# Reading a helical binding site: a nanobody against a His-Xaa-Ser system protein

An aspartate, with a methionine and an arginine one helical turn away, marked the site studied here on a His-Xaa-Ser system protein from Alphaproteobacteria. The binder was a 123-residue nanobody (VHH). Every structure and binding outcome described below was computed rather than measured.

Target sequence, possibly one domain of the protein: MRSISLRSSWLRYALVLAGGVVIGQLIPPLWTWGVIRIAEPAYQEATYRCDRSMRAHLLAKQKLEAAPSAETVRDLEASEIALIDCQDYDLLRKRLMLIGLDETALGYMALKAIEAKATDLQDVIEIHEIRY

Starting nanobody: QLQLQESGPGLVKPSETLSLTCTVSGGSVIALGFAWGWIRQPPGKGLEWIGDINYFGSTDYNPSLENRVTISVDTSKNQFSLKLSSVTAADTAVYYCARYFIEIRGLKDFDVRGQGTLVTVSS

Co-folded model of the target and the binder:
Amino acid sequence: MRSISLRSSWLRYALVLAGGVVIGQLIPPLWTWGVIRIAEPAYQEATYRCDRSMRAHLLAKQKLEAAPSAETVRDLEASEIALIDCQDYDLLRKRLMLIGLDETALGYMALKAIEAKATDLQDVIEIHEIRY
Amino acid sequence: QLQLQESGPGLVKPSETLSLTCTVSGGSVIALGFAWGWIRQPPGKGLEWIGDINYFGSTDYNPSLENRVTISVDTSKNQFSLKLSSVTAADTAVYYCARYFIEIRGLKDFDVRGQGTLVTVSS
């Protein structure tokens, strides 16, 4: 009688331990998945805005170099102000890293943002090739 | 964990081209908002910024070196490289590859750096 009870209790303890191990292995990926699902739209928007602002800033620098004028100086200064979008991107990136995302997850989210916002096939191909 | 590792010959003859490669692991060389750069430290001197290349291929070079320097990216190998032509003994230094975030105001602040590799220019 006691041997049957001990074997039953041992099996229950073993099942609880196995369940605890399985649950413990799932918490980190579920946490990461949940963070990505909640943060992904804002991160993708911040990514896209920063990328657009940096490309516009490069263009403004090129125009000032080619044709220095009061207008091209003002345009460059305005494009520098628009780079605040990249500060928003950096702040969000750092917050996501602080709560558990790594460089690979953030890089994937950013790549998806550029691909999702591209306006034609040539832009998508060019962005994708640069990313690789 | 993002890591950078420099590679290339440790000895280069005068007038030849110094060629170094930086291999990026734990992340992508095409990381949005980042630039990948080269800095060097001649013996007994401070750090000197050489140049960088950003995620969409735009380069920025130290004006004192820009006639001799080329930085490029090989996305298939996840690497970026430095070519410095017409080297002299003054180019003897420890060369580091680095990543920095493109900040509006802090253009050369590094957040990740390699171990460095000594390159000696000698006959």

Numbering is sequential along each chain and follows no antibody scheme. In the starting model, that aspartate, target Asp51, met both CDR1 and CDR2 of the binder, while CDR3 lay mainly along the target helix bearing Leu83, Gln87, Tyr89 and Asp90. Each variant was made from, and compared with, the best design so far, called the working design.

## 1. Y55F

Computed binding went down with Y55F in CDR2. Binder Tyr55 had hydrogen-bonded to target Asp51 and rested against Asp51 and Met54, whereas the variant could not be placed reliably. Phenylalanine lacks only the hydroxyl, which suggests that the bond to the carboxylate mattered.

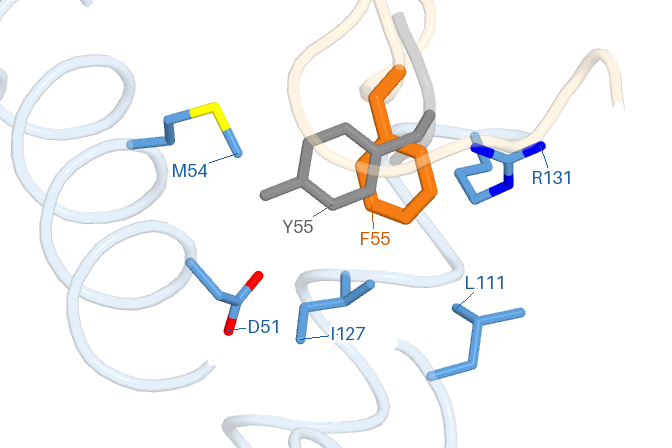
Y55F near target Asp51 and Met54, with the old side chain gray, the new one orange and target residues blue. Only one of the repeated predictions is pictured each time, with dashes for its possible hydrogen bonds; the text counts only contacts that most of the models share.

## 2. F101L

The CDR3 replacement F101L gave a poorer predicted binder. The ring of Phe101 had lain against target Tyr89 and Asp90, and no dependable pose emerged with leucine. A branched side chain may have fitted that surface less well, despite being similarly hydrophobic.

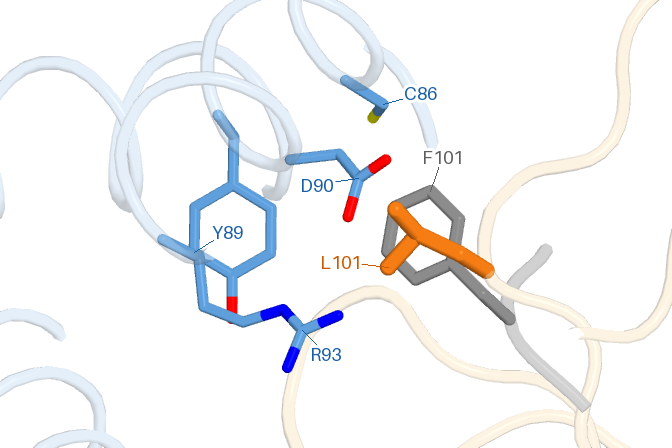
F101L beside target Cys86, Tyr89, Asp90 and Arg93.

## 3. L32K, F56E, S58F and I104M

Together, L32K, F56E, S58F and I104M scored below the working design. Binder Leu32 had contacted target Thr47, Asp51, Tyr89 and Ile114, and binder Phe56 had covered Met54, Arg55, Leu58 and Ile130. Putting charges at these packed positions was plausibly costly, but the variant's pose was uncertain and no single replacement could be blamed.

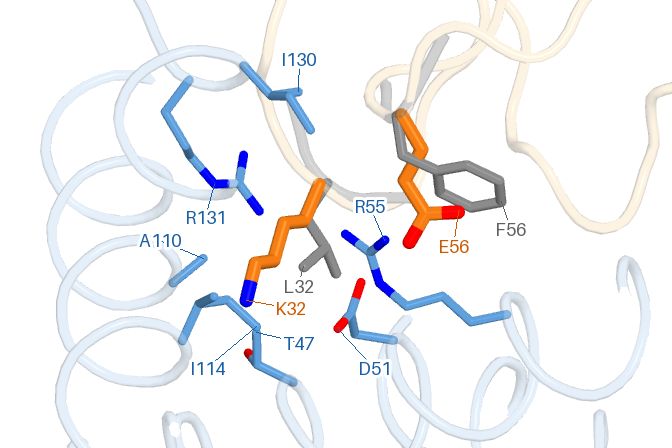
L32K and F56E laid onto the earlier pose, near target Thr47, Asp51, Arg55 and Ile114.

## 4. L32P

With L32P in CDR1, computed binding went up, and the variant became the working design. Proline kept leucine's contacts with target Thr47 and Ile114 and the backbone hydrogen bond to Tyr89, but gave up packing against Asp51 and Tyr89.

The pose also shifted. Binder Tyr55 gained a hydrogen bond to target Arg55, binder Asn54 reached Met54, and binder Ile30 exchanged Arg131 for Leu111, while framework Thr75 left target Tyr132. Proline restricts the backbone and may have held the loop in a shape suited to this arrangement.

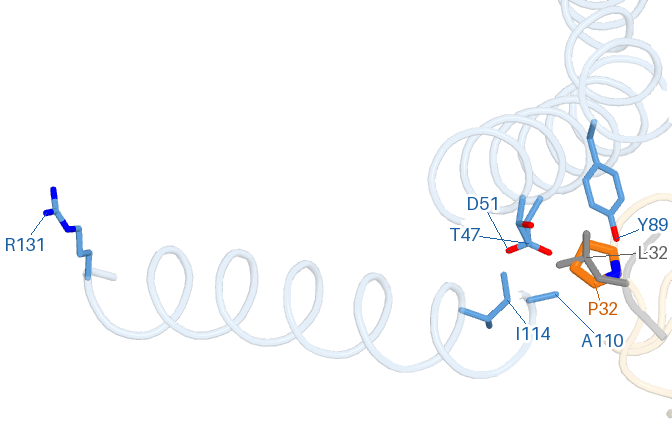
L32P among target Thr47, Asp51, Tyr89 and Ile114.

## 5. Y55L

Y55L made the nanobody far less likely to bind, by the model. Binder Tyr55 had been hydrogen-bonded to both target Asp51 and Arg55, and leucine yielded no trustworthy complex. Having neither hydroxyl nor ring, it was presumably a poor partner for these charged residues.

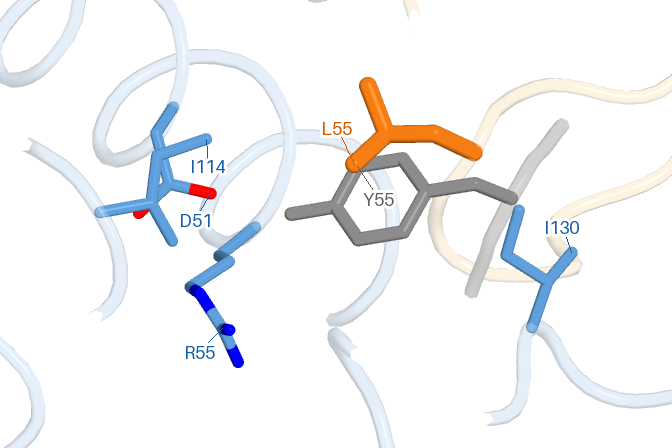
Y55L near target Asp51 and Arg55.

## 6. Y55F

Repeated in the design carrying Pro32, Y55F was computed to be strongly unfavorable. The ring remained, but it could not form tyrosine's hydrogen bonds to target Asp51 and Arg55, and the pose was again unresolved. A loss in both backgrounds pointed to the hydroxyl itself.

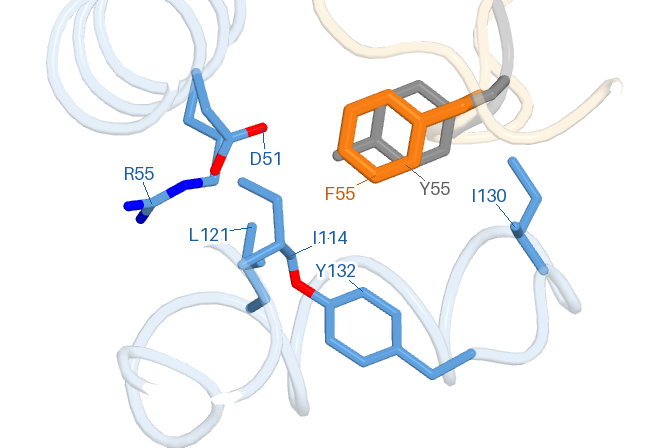
Y55F with target Asp51, Arg55 and Ile114.

## 7. N54D

The CDR2 variant N54D scored below the working design. Asparagine had packed against target Met54, which aspartate only grazed. Binder Tyr55 lost its bond to target Arg55, although framework Leu2 gained contact with target Glu103. A carboxylate is harder to strip of water than an amide, a possible penalty beside a nonpolar methionine.

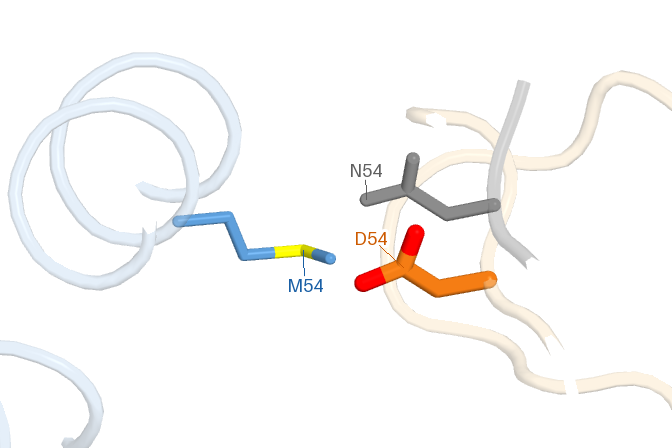
Binder N54D beside target Met54.

## 8. G33V

Computed binding fell sharply with G33V in CDR1. Binder Gly33 had sat just within reach of target Cys50, Met54 and Tyr89, and the valine variant found no convincing placement. There may have been no room for a side chain, or the loop may have needed glycine's backbone freedom.

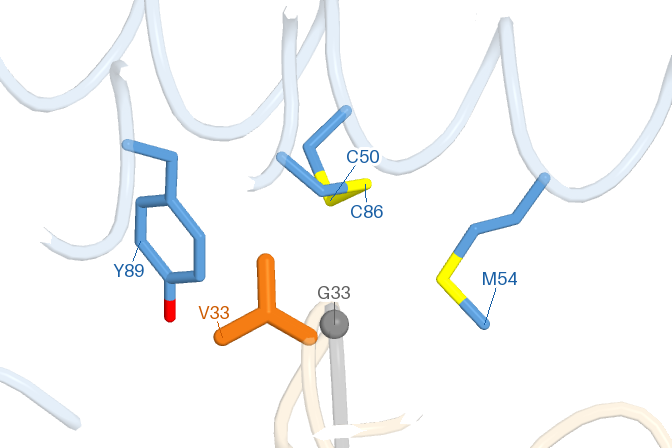
G33V laid onto the earlier pose, near target Cys50, Met54 and Tyr89.

## 9. G33R, F56W, R99V and I104V

Combining G33R, F56W, R99V and I104V produced a far poorer predicted binder. Valine could not preserve the salt bridge from binder Arg99 to target Glu103, and arginine added bulk where Gly33 had approached the target. Either could have contributed, but without a reliable pose their effects could not be separated from the others.

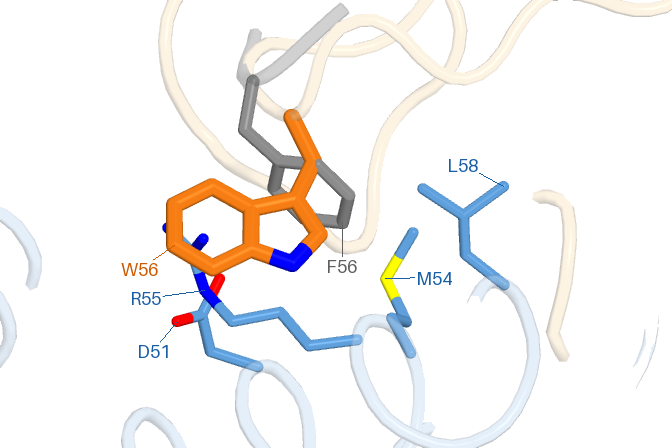
F56W laid onto the earlier pose, near target Met54, Arg55 and Leu58.

## 10. I30M, N54M, Y55W and F56W

The variant with I30M, N54M, Y55W and F56W scored far below the working design. Three adjacent CDR2 residues that had engaged target Asp51, Met54, Arg55 and Leu58 all grew larger, and the model could not settle on a complex. Crowding and loss of the binder's Tyr55 hydroxyl were both plausible causes.

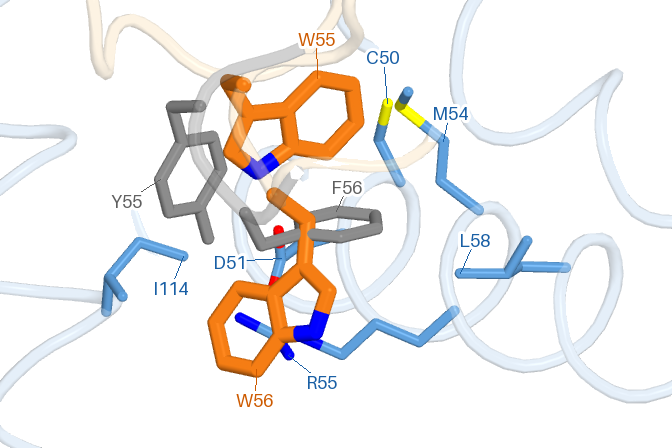
Y55W and F56W laid onto the earlier pose, near target Asp51, Met54, Arg55 and Leu58.

## 11. F56D

F56D in CDR2 sent computed binding steeply down. Binder Phe56 had lain across target Met54, Arg55 and Leu58, and aspartate left the pose undetermined. Despite the arginine's charge, this patch apparently favored a broad nonpolar partner over a short acid.

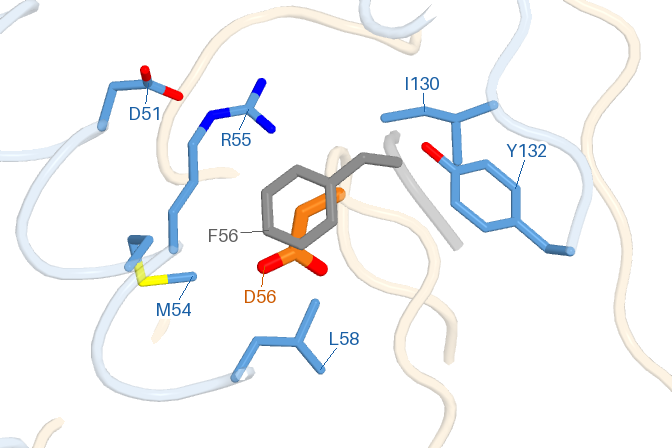
F56D near target Met54, Arg55 and Leu58.

## 12. F56W

On its own, F56W was computed to be unfavorable. Tryptophan retained phenylalanine's contacts with target Met54 and Arg55 but lost Leu58. The penalty was milder than with aspartate, suggesting that an aromatic ring suited the patch and that the smaller ring fitted better.

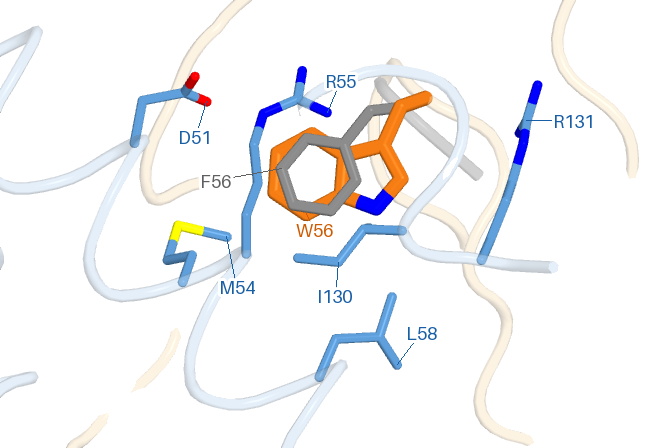
F56W with target Met54, Arg55 and Leu58.

## 13. F34K

By the model, F34K in CDR1 left the nanobody much less likely to bind. Binder Phe34 had leaned on target Arg93, and no credible pose was found with lysine. An aromatic face can pair favorably with arginine, whereas another positive charge would probably repel it.

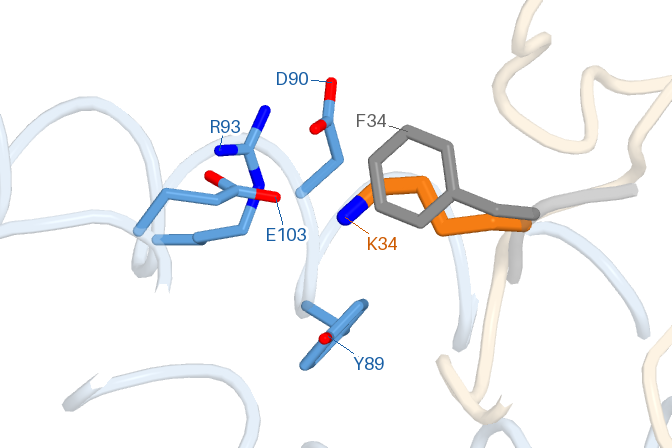
F34K near target Tyr89, Asp90 and Arg93.

## 14. I30S

I30S in CDR1 gave a better predicted binder and was carried forward. Serine only brushed target Leu111, where isoleucine had packed, but binder Pro32 now settled against Ala110 and Leu111. Binder Asn54 lost its contact with target Met54, and binder Tyr55 its bond to Arg55. Closer seating of the proline may have outweighed those losses, and the Arg55 bond appeared dispensable.

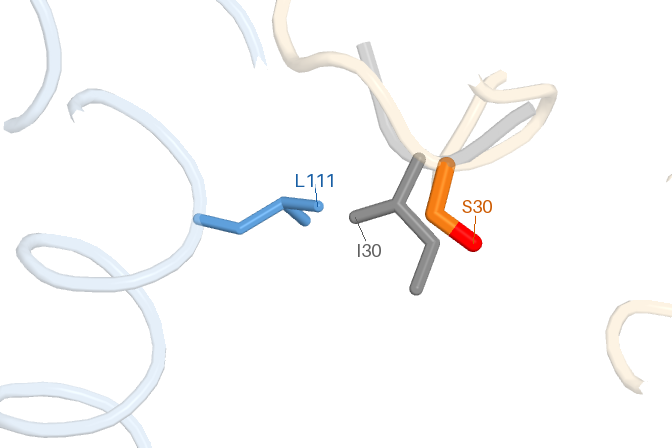
I30S beside target Leu111.

## 15. G26I, F34P, Y55W and F56L

Computed binding dropped greatly with G26I, F34P, Y55W and F56L. Binder Gly26 had only skimmed the target, but the three aromatic residues had engaged target Arg93, Asp51 and the patch around Met54, respectively. The variant had no well-defined pose, and disturbing those contacts together was a likely reason.

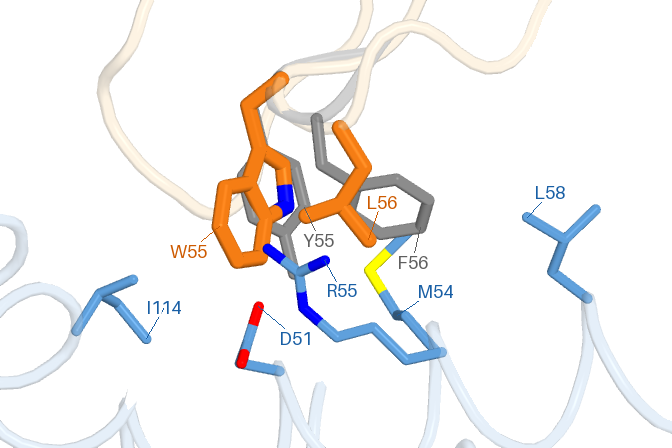
Y55W and F56L laid onto the earlier pose, near target Asp51, Met54, Arg55 and Leu58.

## 16. S30Y, F101S, R105K and F110L

The combination of S30Y, F101S, R105K and F110L scored above the working design and took its place. Binder Tyr30 restored packing against target Leu111. In CDR3, Ser101 gave up phenylalanine's contacts with target Cys86 and Tyr89 and scarcely reached Asp90. Binder Lys105 came lightly against Glu80 and Leu83, while position 110 still made no lasting contact.

Elsewhere, binder Pro32 traded target Ala110 and Leu111 for Asp51, binder Asn54 regained Met54 as Ile102 lost it, and binder Tyr55 again bonded to Arg55. The gain could not be assigned to any one replacement, but a ring at position 101 was evidently not required in this setting.

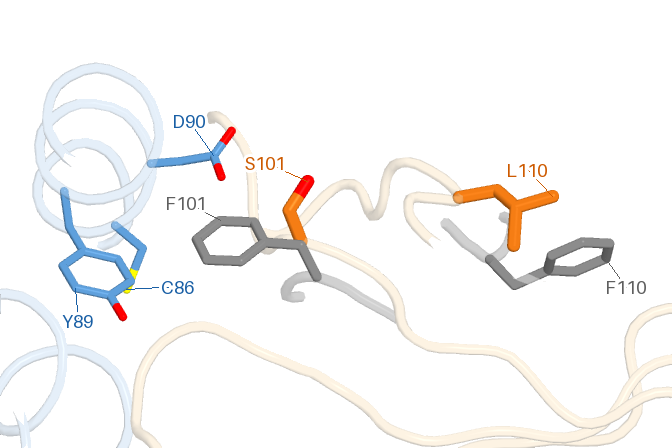
F101S and F110L, with target Cys86, Tyr89 and Asp90.

## 17. Y55M, S58E, S101R and E103R

A far poorer predicted binder resulted from Y55M, S58E, S101R and E103R. Binder Glu58 formed a salt bridge with target Lys61, and both new arginines paired with target Asp90, though close to the like charge of Lys94. Meanwhile, binder Met55 lacked tyrosine's hydrogen bonds and hardly met target Asp51, and binder Asp111 lost its salt bridge to Arg93. The new ion pairs apparently could not offset the repulsion and lost bonds.

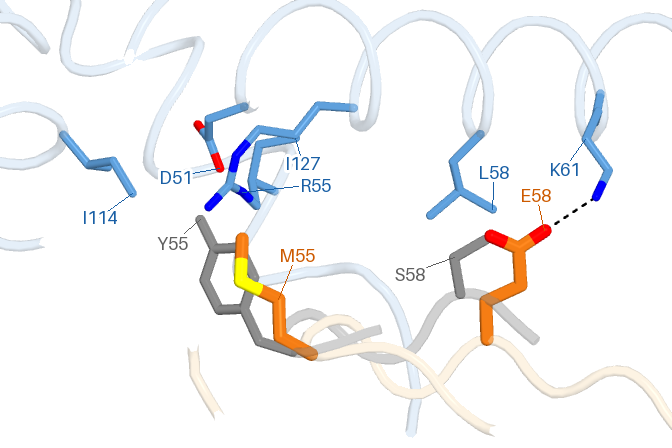
Y55M and S58E near target Asp51, Arg55, Leu58 and Lys61.

## 18. S58F, I102D, I104V and D111E

Taken together, S58F, I102D, I104V and D111E were computed to be highly unfavorable. Binder Ser58, Ile102 and Ile104 had contacted target Leu58, Cys86 and Ile84, respectively, and binder Asp111 had paired with Arg93. The variant could not be positioned with confidence. A charge replacing nonpolar Ile102 was one possible cause, but it was not tested alone.

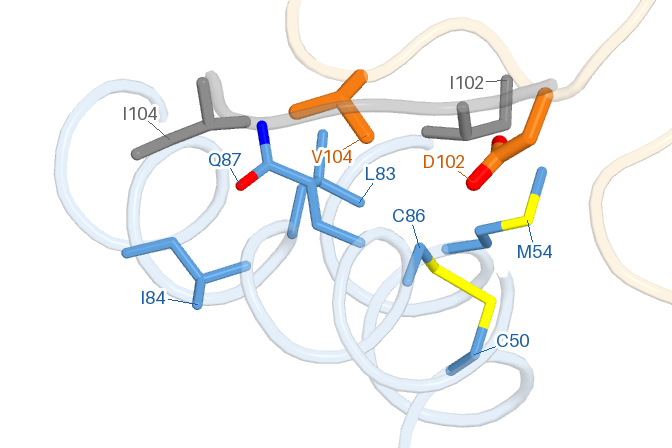
I102D and I104V near target Leu83, Ile84, Cys86 and Gln87.

## The resulting design

Variant 16 was the best overall, differing from the start by I30Y, L32P, F101S, R105K and F110L. It was a far better predicted binder than the starting nanobody, with an interface modelled at moderate confidence.

Final sequence: QLQLQESGPGLVKPSETLSLTCTVSGGSVYAPGFAWGWIRQPPGKGLEWIGDINYFGSTDYNPSLENRVTISVDTSKNQFSLKLSSVTAADTAVYYCARYSIEIKGLKDLDVRGQGTLVTVSS

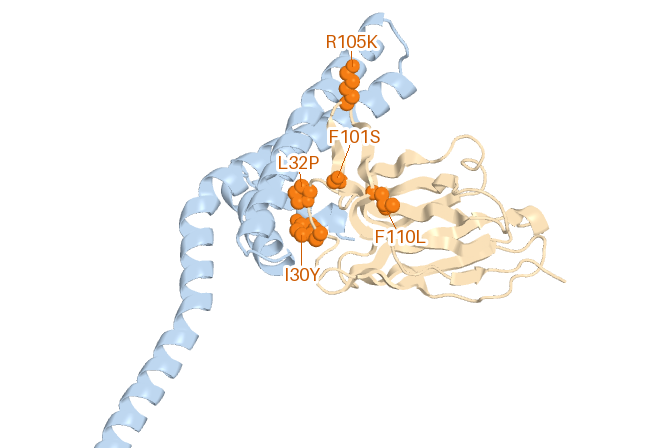
The final complex, with the target pale blue, the binder pale orange and side chains that differ from the start as orange spheres.

## What the predictions favored

The clearest preference was for tyrosine at binder position 55, hydrogen-bonded to target Asp51, since every variant that replaced it scored lower. Beside it, the predictions favored binder Phe56 across target Met54, Arg55 and Leu58, and neutral Asn54 over aspartate.

In CDR1, they favored Pro32 against target Thr47 and Ile114, glycine at position 33, and the ring of Phe34 on target Arg93. Binder positions 30 and 101 accepted both small and large residues, depending on context. The best design also kept nonpolar Ile102 and Ile104, along with salt bridges from binder Arg99 to target Glu103 and from binder Asp111 to target Arg93, although none was tested singly.

The predictions argued against removing the binder's Tyr55 hydroxyl, enlarging positions 33 or 56, and placing lysine at 34 or aspartate at 54 or 56. They also gave no support to trading these fitted contacts for additional salt bridges.